The target is a DUF2845 domain-containing protein from Chitinibacteraceae, or possibly one domain of it.

Target sequence: MNIKQFALLIAVCAMPALADDNLRCGNLLVQVGDSTSRVLERCGAPQTRSTSIEPVFATNRRGETDQVGSIEVQRWSYDRGSNQFAARLRFEDGELKRIDYDY

Starting minibinder sequence: SEEELKEKLKKALIKEAKQFKRKMQLQLKDILKENPELKEAVKEEHLKIMKRLNALLDYVLEQEYSEEVQEKFNEELEKIDEDLEKFKKEVEQ

Backbone model:
């Protein structure tokens, strides 16, 4: 029983970061895991956006690190006016992975 | 009508929480501008308050206005405001 309770505590500690990375646009909320389309629908067009293709590496069973693919990374910025902190969003293959405020 | 009054009161709660958010963010921006070394502390306070404000907004948005909603809104917003004021006083030391 202690091992299962310990694993549950570890999972809870990992989840607070995901819950804390929400962005509210008006009355609507976007969160990590949302698509680019959903974020666009709820928050509108960002002030700036950029796209890059980044390699993905993995270590095979022989311990070799090889490129196994690529991902599309999008970075969106919402300026949000002088009375709010700007928001920076990172998407990987069209899925929101990170929300940071610009301090 | 009663329905019209409840909707007006609900919108007033949402407006109040959003006004508090703007005030809080401006105050934290001012603190950061005058105290750049406190960037991590300001970030922590901002994220903590935003989490609570987003939860409070969702609580109000997901249901019809009632006196219970009003009371719980007032209690939570007061606690958030006390936390922000405590942070501001600590910065002034």
């Amino acid at each position: 029983m202690n091992i299962k309770q310990f694993a549950l505590l570890i999972a809870v500690c990992a989840m607070p970061a995901l819950a804390d990375d929400n962005l509210r646009c008006g009355n609507l909320l976007v969160q990590v895991g949302d698509s680019t389309s959903r974020v666009l629908e709820r928050c509108g067009a960002p002030q700036t956006r950029s796209t890059s293709i980044e390699p993905v590496f993995a270590t095979n069973r022989r311990g070799e690190t090889d490129q196994v693919g690529s991902i599309e990374v999008q970075r969106w910025s919402y300026d949000r006016g002088s009375n709010q902190f700007a928001a920076r969003l990172r998407f990987e293959d069209g899925e929101l992975k990170r929300i940071d405020y610009d301090y | 009508s009663e329905e019209e009054l409840k909707e007006k009161l609900k919108k007033a709660l949402i407006k109040e929480a959003k006004q508090f958010k703007r005030k809080m963010q401006l105050q934290l921006k001012d603190i950061l501008k005058e105290n750049p070394e406190l960037k991590e502390a300001v970030k922590e306070e901002h994220l903590k308050i935003m989490k609570r404000l987003n939860a409070l907004l969702d609580y109000v948005l997901e249901q019809e206005y009632s006196e219970e909603v009003q009371e719980k809104f007032n209690e939570e917003l007061e606690k958030i405001d006390e936390d922000l004021e405590k942070f501001k006083k600590e910065v002034e030391q």

All structures and binding effects described here are computed, and however reasonable they look, none has been measured.

The first variant changes the binder's leucine 26 to isoleucine, lysine 29 to serine and leucine 57 to glutamate, and is predicted to destabilize the complex severely. In the starting design, Leu26 and Lys29 on helix 1 engage a target loop: Leu26 touches Asn83, while Lys29 hydrogen-bonds to the backbone of Ser82 and Gln84 and lies against Phe85. Leu57, on helix 2, rests on target Arg24. The variant has no reliable pose. Serine may be too short for those bonds, but the three effects cannot be separated.

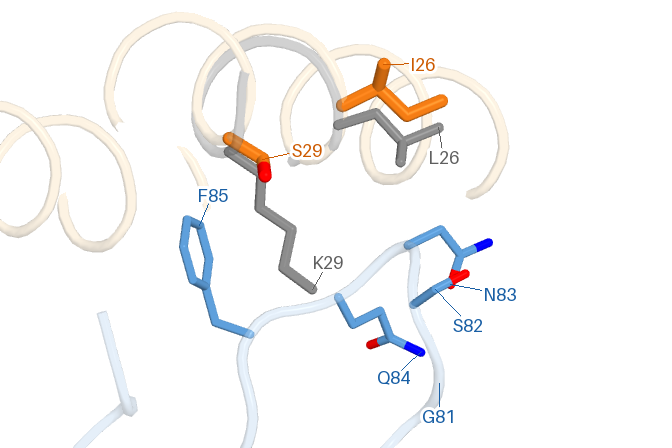
Lysine 29 to serine and leucine 26 to isoleucine near target Ser82, Asn83, Gln84 and Phe85, with old side chains gray, new ones orange and target residues blue. These views use one predicted model apiece and draw its polar contacts as dashes; a bond that most other predictions lack is treated as absent in the text.

Changing lysine 29 to isoleucine and aspartate 30 to glutamine, both on helix 1, makes the binder less likely to bind, by the model. Its placement becomes uncertain. Binder Asp30 had no stable target contact, so the likelier cause is isoleucine's lack of a side-chain donor for the target backbone.

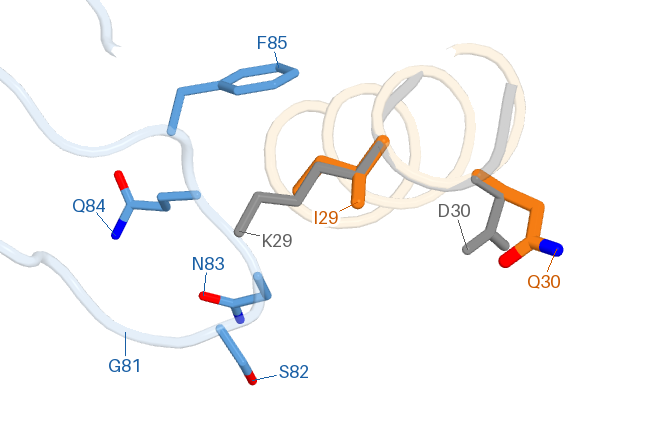
Lysine 29 to isoleucine and aspartate 30 to glutamine, shown with target Gly81 through Phe85.

Aspartate 58 to glutamate, on helix 2, is predicted to destabilize the complex strongly. Binder Asp58 forms a salt bridge with Arg24 on a target strand. Glutamate keeps the charge and adds one methylene, yet the model finds no dependable pose, and the contacts do not show why.

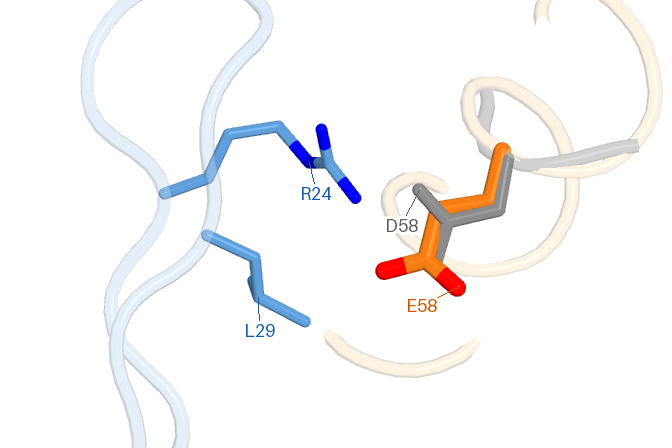
Aspartate 58 to glutamate beside target Arg24 and Leu29.

Leucine 32 to isoleucine, on helix 1, leaves predicted stability essentially unchanged. Leucine lies against target Tyr103, and isoleucine touches both Tyr103 and Phe85, suggesting that either hydrophobic shape suits these rings. Binder Gln25 also loses its hydrogen bond to the target Phe85 backbone, at no evident net cost. The starting design remains the current lead.

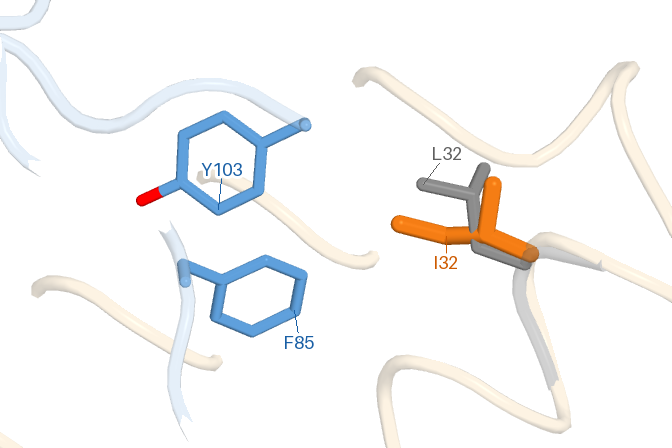
Leucine 32 to isoleucine beside target Phe85 and Tyr103.

A variant combining isoleucine 14 to glutamate, lysine 29 to arginine and leucine 61 to aspartate is far less likely to bind, by the model. Binder Ile14 on helix 1 grazes target Asn27, and Leu61 on helix 2 rests against it. Two acids in their place could be costly to bury, and arginine's broad tip may fit the target loop poorly despite keeping lysine's charge. The variant yields no credible pose that could distinguish these explanations.

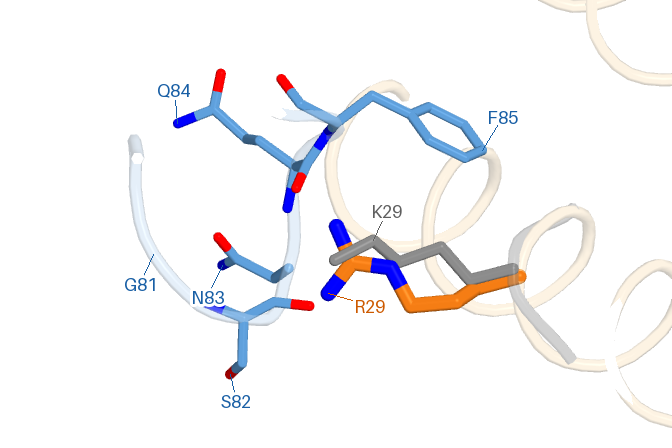
Lysine 29 to arginine near target Gly81 through Phe85.

With lysine 18 changed to glutamate on helix 1, the binder is about as likely to bind as before, by the model. Lysine's hydrogen bond to target Asn27 gives way to glancing contacts with target Arg24 and Gly26. Binder Lys21 also ceases to sit near the like charge of target Arg80, which may offset the lost bond. The change is not retained.

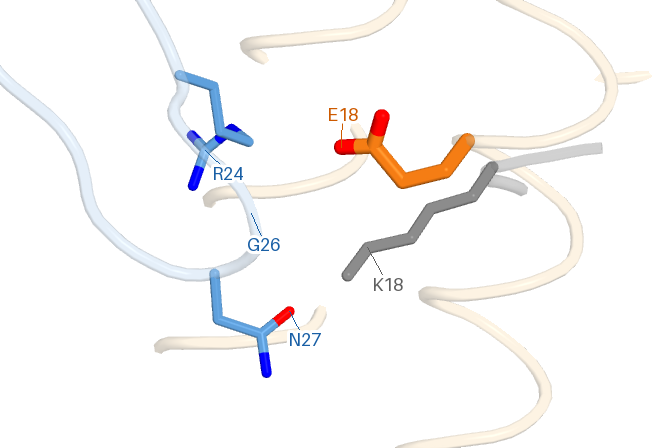
Lysine 18 to glutamate near target Arg24, Gly26 and Asn27.

Glutamine 25 to serine, on helix 1, is predicted to stabilize the complex. Glutamine lay against target Gln84 and Phe85 and hydrogen-bonded to the Phe85 backbone, whereas serine only brushes target Asn83, Gln84 and Phe85. The contacts alone do not explain the gain, although a smaller side chain may let the loop settle more easily against the helix. This variant becomes the current lead.

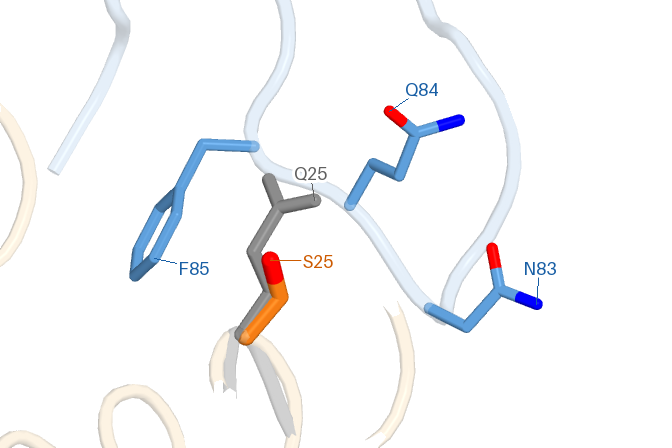
Glutamine 25 to serine beside target Asn83, Gln84 and Phe85.

The model makes binding much less likely when leucine 47, on helix 2, changes to lysine. Leucine sits against Tyr101 on a target strand, and with lysine the binder has no well-defined position. A charged amine is probably a poor replacement for leucine's fit against the ring.

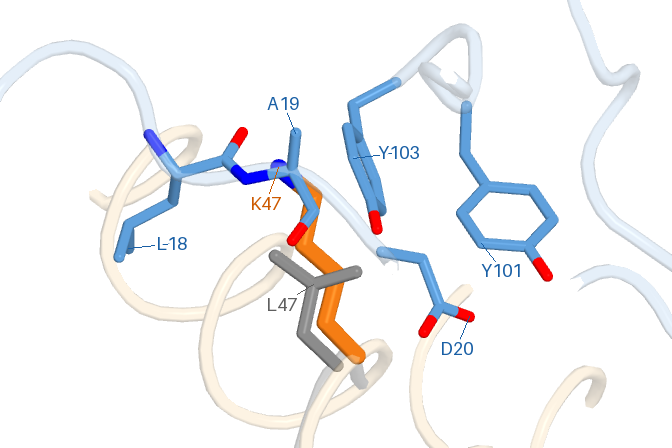
Lysine in place of leucine 47, with target Leu18, Ala19, Asp20, Tyr101 and Tyr103.

Aspartate 58 to glutamate, now tested alongside binder Ser25, is again predicted to destabilize the complex greatly. This time the pose is defined, and glutamate keeps the salt bridge with target Arg24, while binder Asn54 loses a backbone hydrogen bond to that arginine. The longer acid may reposition the arginine, though whether this causes the decline is unclear.

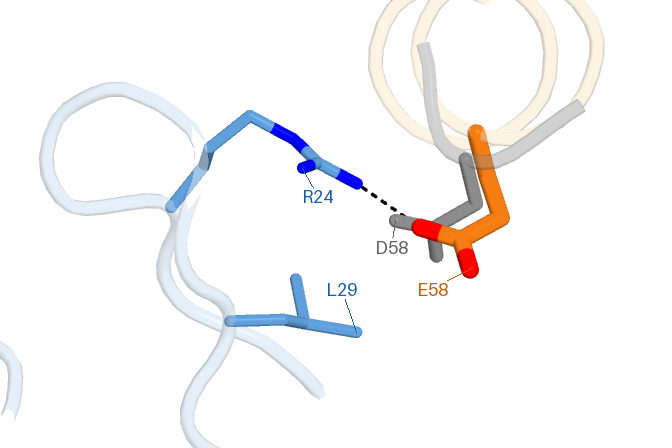
Aspartate 58 to glutamate with target Arg24 and Leu29.

Changing only lysine 29 to tyrosine leaves the binder far less likely to bind, by the model. No trustworthy pose remains. A rigid ring probably cannot reproduce the way lysine runs along target Phe85 and donates hydrogen bonds to the backbone of target Ser82 and Gln84. This variant shows that replacing binder Lys29 can be enough to undo the modelled interface.

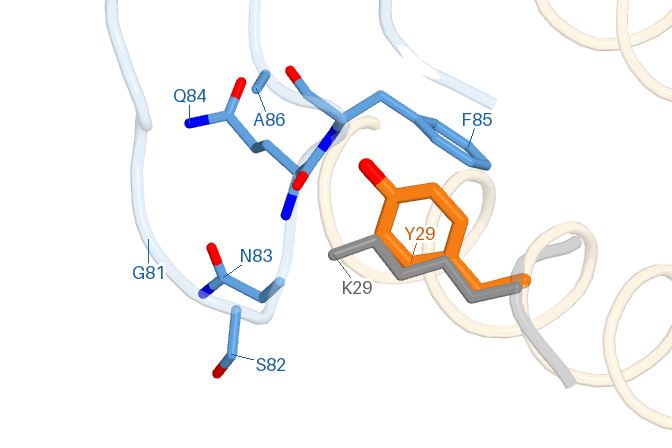
Lysine 29 to tyrosine near target Gly81 through Ala86.

A large destabilization is predicted for lysine 43 to leucine, on helix 2. Lysine lies against Tyr103, the target's terminal residue, and the leucine variant cannot be placed with confidence. The contact may depend on lysine's reach or positive charge, neither of which leucine matches.

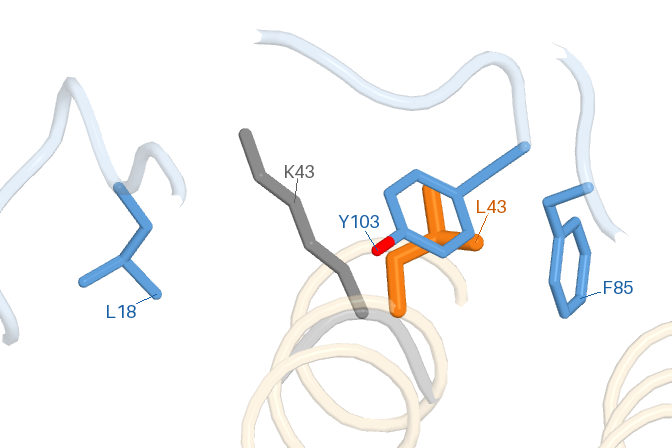
Lysine 43 to leucine near target Leu18, Phe85 and Tyr103.

Together, lysine 29 to methionine, asparagine 54 to aspartate and glutamine 93 to leucine are predicted to destabilize the complex substantially. The pose is unresolved. Methionine resembles lysine in shape but lacks the amine that bonds to the target loop. Binder Asn54, on helix 2, hydrogen-bonded to target Arg24 and touched target Leu29, while the binder's terminal Gln93 had no lasting contact. The result fits a need for Lys29 without isolating it.

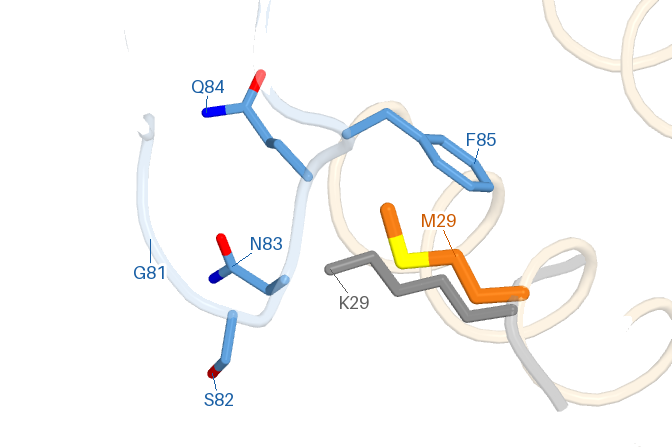
Lysine 29 to methionine beside target Gly81 through Phe85.

Pairing glutamate 37 to aspartate with leucine 47 to isoleucine makes binding far less likely, by the model. Binder Glu37 lies in a loop with no regular target contact, so suspicion falls on the binder's Leu47 and its contact with target Tyr101. Isoleucine is also hydrophobic but branches nearer the backbone. The absence of a clear pose, as with lysine here, suggests that shape matters, although the loop change could contribute.

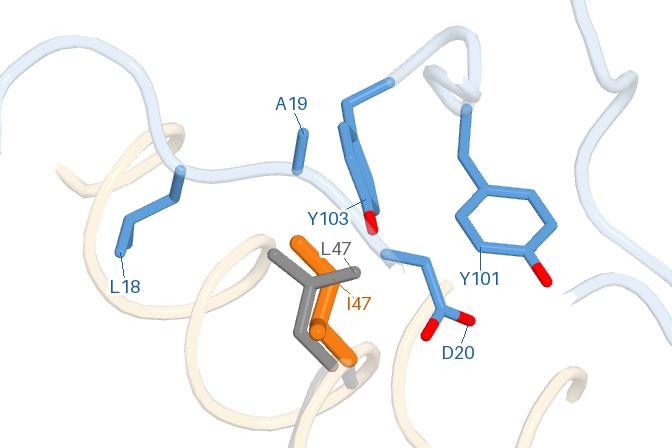
Leucine 47 to isoleucine near target Leu18, Ala19, Asp20, Tyr101 and Tyr103.

Leucine 26 to glutamate with aspartate 58 to phenylalanine is predicted to destabilize the complex sharply. The model cannot settle on a pose. Phenylalanine cannot form a salt bridge with target Arg24, and glutamate puts a negative charge where leucine touched target Asn83. Either change, or both, could be responsible.

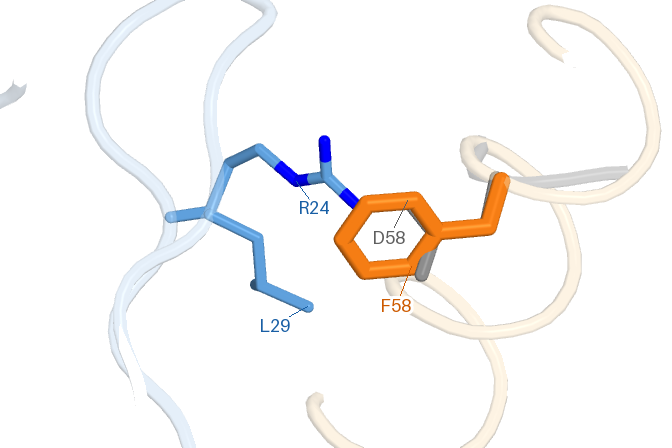
Aspartate 58 to phenylalanine beside target Arg24 and Leu29.

The variant with lysine 21 to methionine, leucine 26 to lysine and aspartate 83 to threonine is more likely to bind, by the model. On helix 1, Met21 makes no persistent contact but removes a positive charge near target Arg80, plausibly easing repulsion, and Lys26 only grazes target Asn83. Binder position 83, on helix 3, has no steady contact before or after. The pose shifts, bringing binder Lys18 against target Gly26 and binder Lys29 against target Gln84. No one change can be credited, and all three enter the current lead.

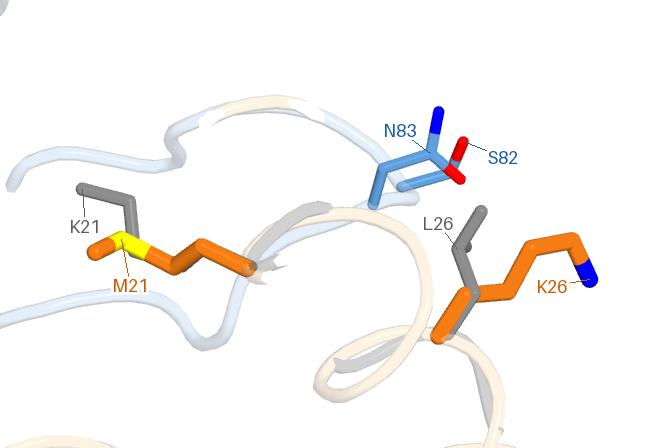
Lysine 21 to methionine and leucine 26 to lysine, shown with target Ser82 and Asn83.

Glutamate 64 to proline has no appreciable effect on predicted stability. Neither residue maintains a target contact from this binder loop, which apparently accommodates proline's restricted backbone. The pose moves and binder Lys29 no longer presses against target Gln84, so that added contact seems dispensable. The current lead keeps Glu64.

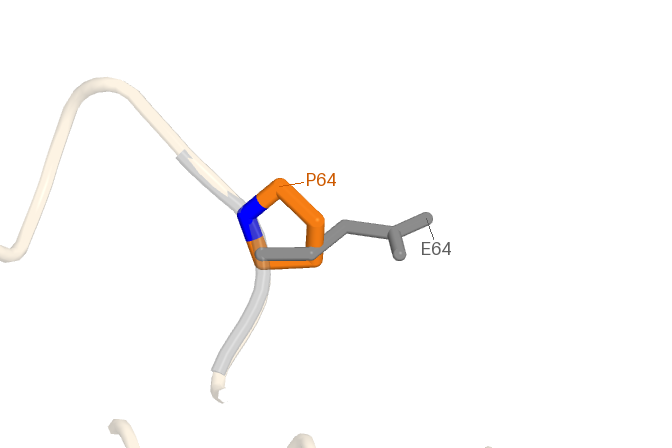
Glutamate 64 to proline, with no target residue near enough to be drawn.

Aspartate 58 to glutamate combined with glutamate 82 to lysine is predicted to stabilize the complex, and both changes are kept. Binder Glu58 preserves the salt bridge with target Arg24 and also lies against target Leu29, while binder position 82, on helix 3, forms no stable contact in either form. Binder Ser25 loses contact with target Phe85. Binder Asn54 again loses its backbone bond to Arg24, so that loss cannot by itself explain the earlier decline. Because Glu58 alone was unfavorable twice, the gain probably depends on Lys82, the three changes adopted earlier, or both.

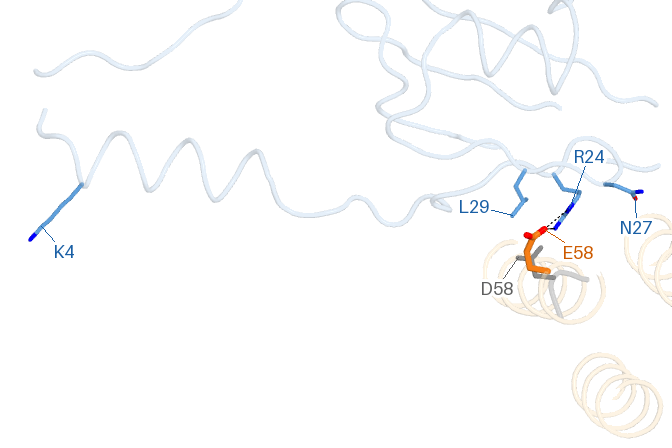
Aspartate 58 to glutamate with target Lys4, Arg24, Asn27 and Leu29.

This variant is the best overall, with a confidently modelled interface, and by the model it is far more likely to bind than the starting design. It carries Met21, Ser25, Lys26, Glu58, Lys82 and Thr83.

Final minibinder sequence: SEEELKEKLKKALIKEAKQFMRKMSKQLKDILKENPELKEAVKEEHLKIMKRLNALLEYVLEQEYSEEVQEKFNEELEKIDKTLEKFKKEVEQ

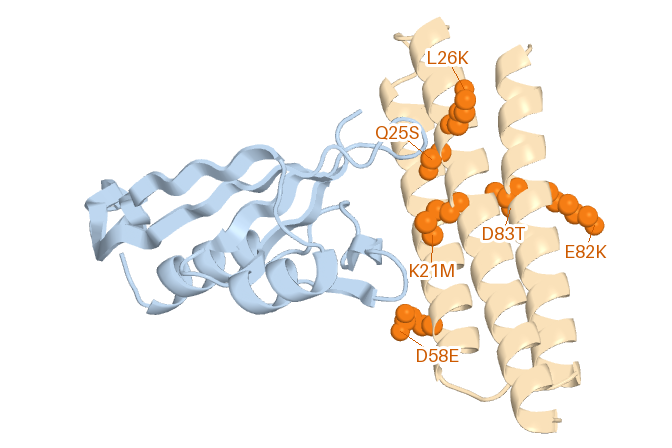
The whole final complex, with the target pale blue, the binder pale orange and side chains that differ from the start as orange spheres.

At the target loop from Ser82 to Phe85, the predictions favor lysine at binder position 29, offering an amine to the backbone and a flexible chain to the ring. Every variant that replaces it fares worse, although only tyrosine is tested alone. Nearby, they favor serine over glutamine at binder position 25 and, less certainly, an uncharged residue at 21, away from a like-charge pairing with target Arg80.

Against the target's Phe85, Tyr101 and Tyr103, the predictions favor keeping binder Leu47 and Lys43, while either leucine or isoleucine serves at 32. Binder His46 touches all three rings and hydrogen-bonds to Tyr103, but is never varied, nor are the supporting Arg22, Leu28 and Lys39.

Around target Arg24 and Asn27, the favored designs keep an acid at binder position 58 together with Asn54, Leu57 and Leu61, though those three are altered only in combinations. Aspartate holds up at 58 across several designs, whereas glutamate is favored only in the final setting. The predictions argue against replacing Lys29, putting lysine at 47 or leucine at 43, and assuming that a chemically similar residue will behave the same way.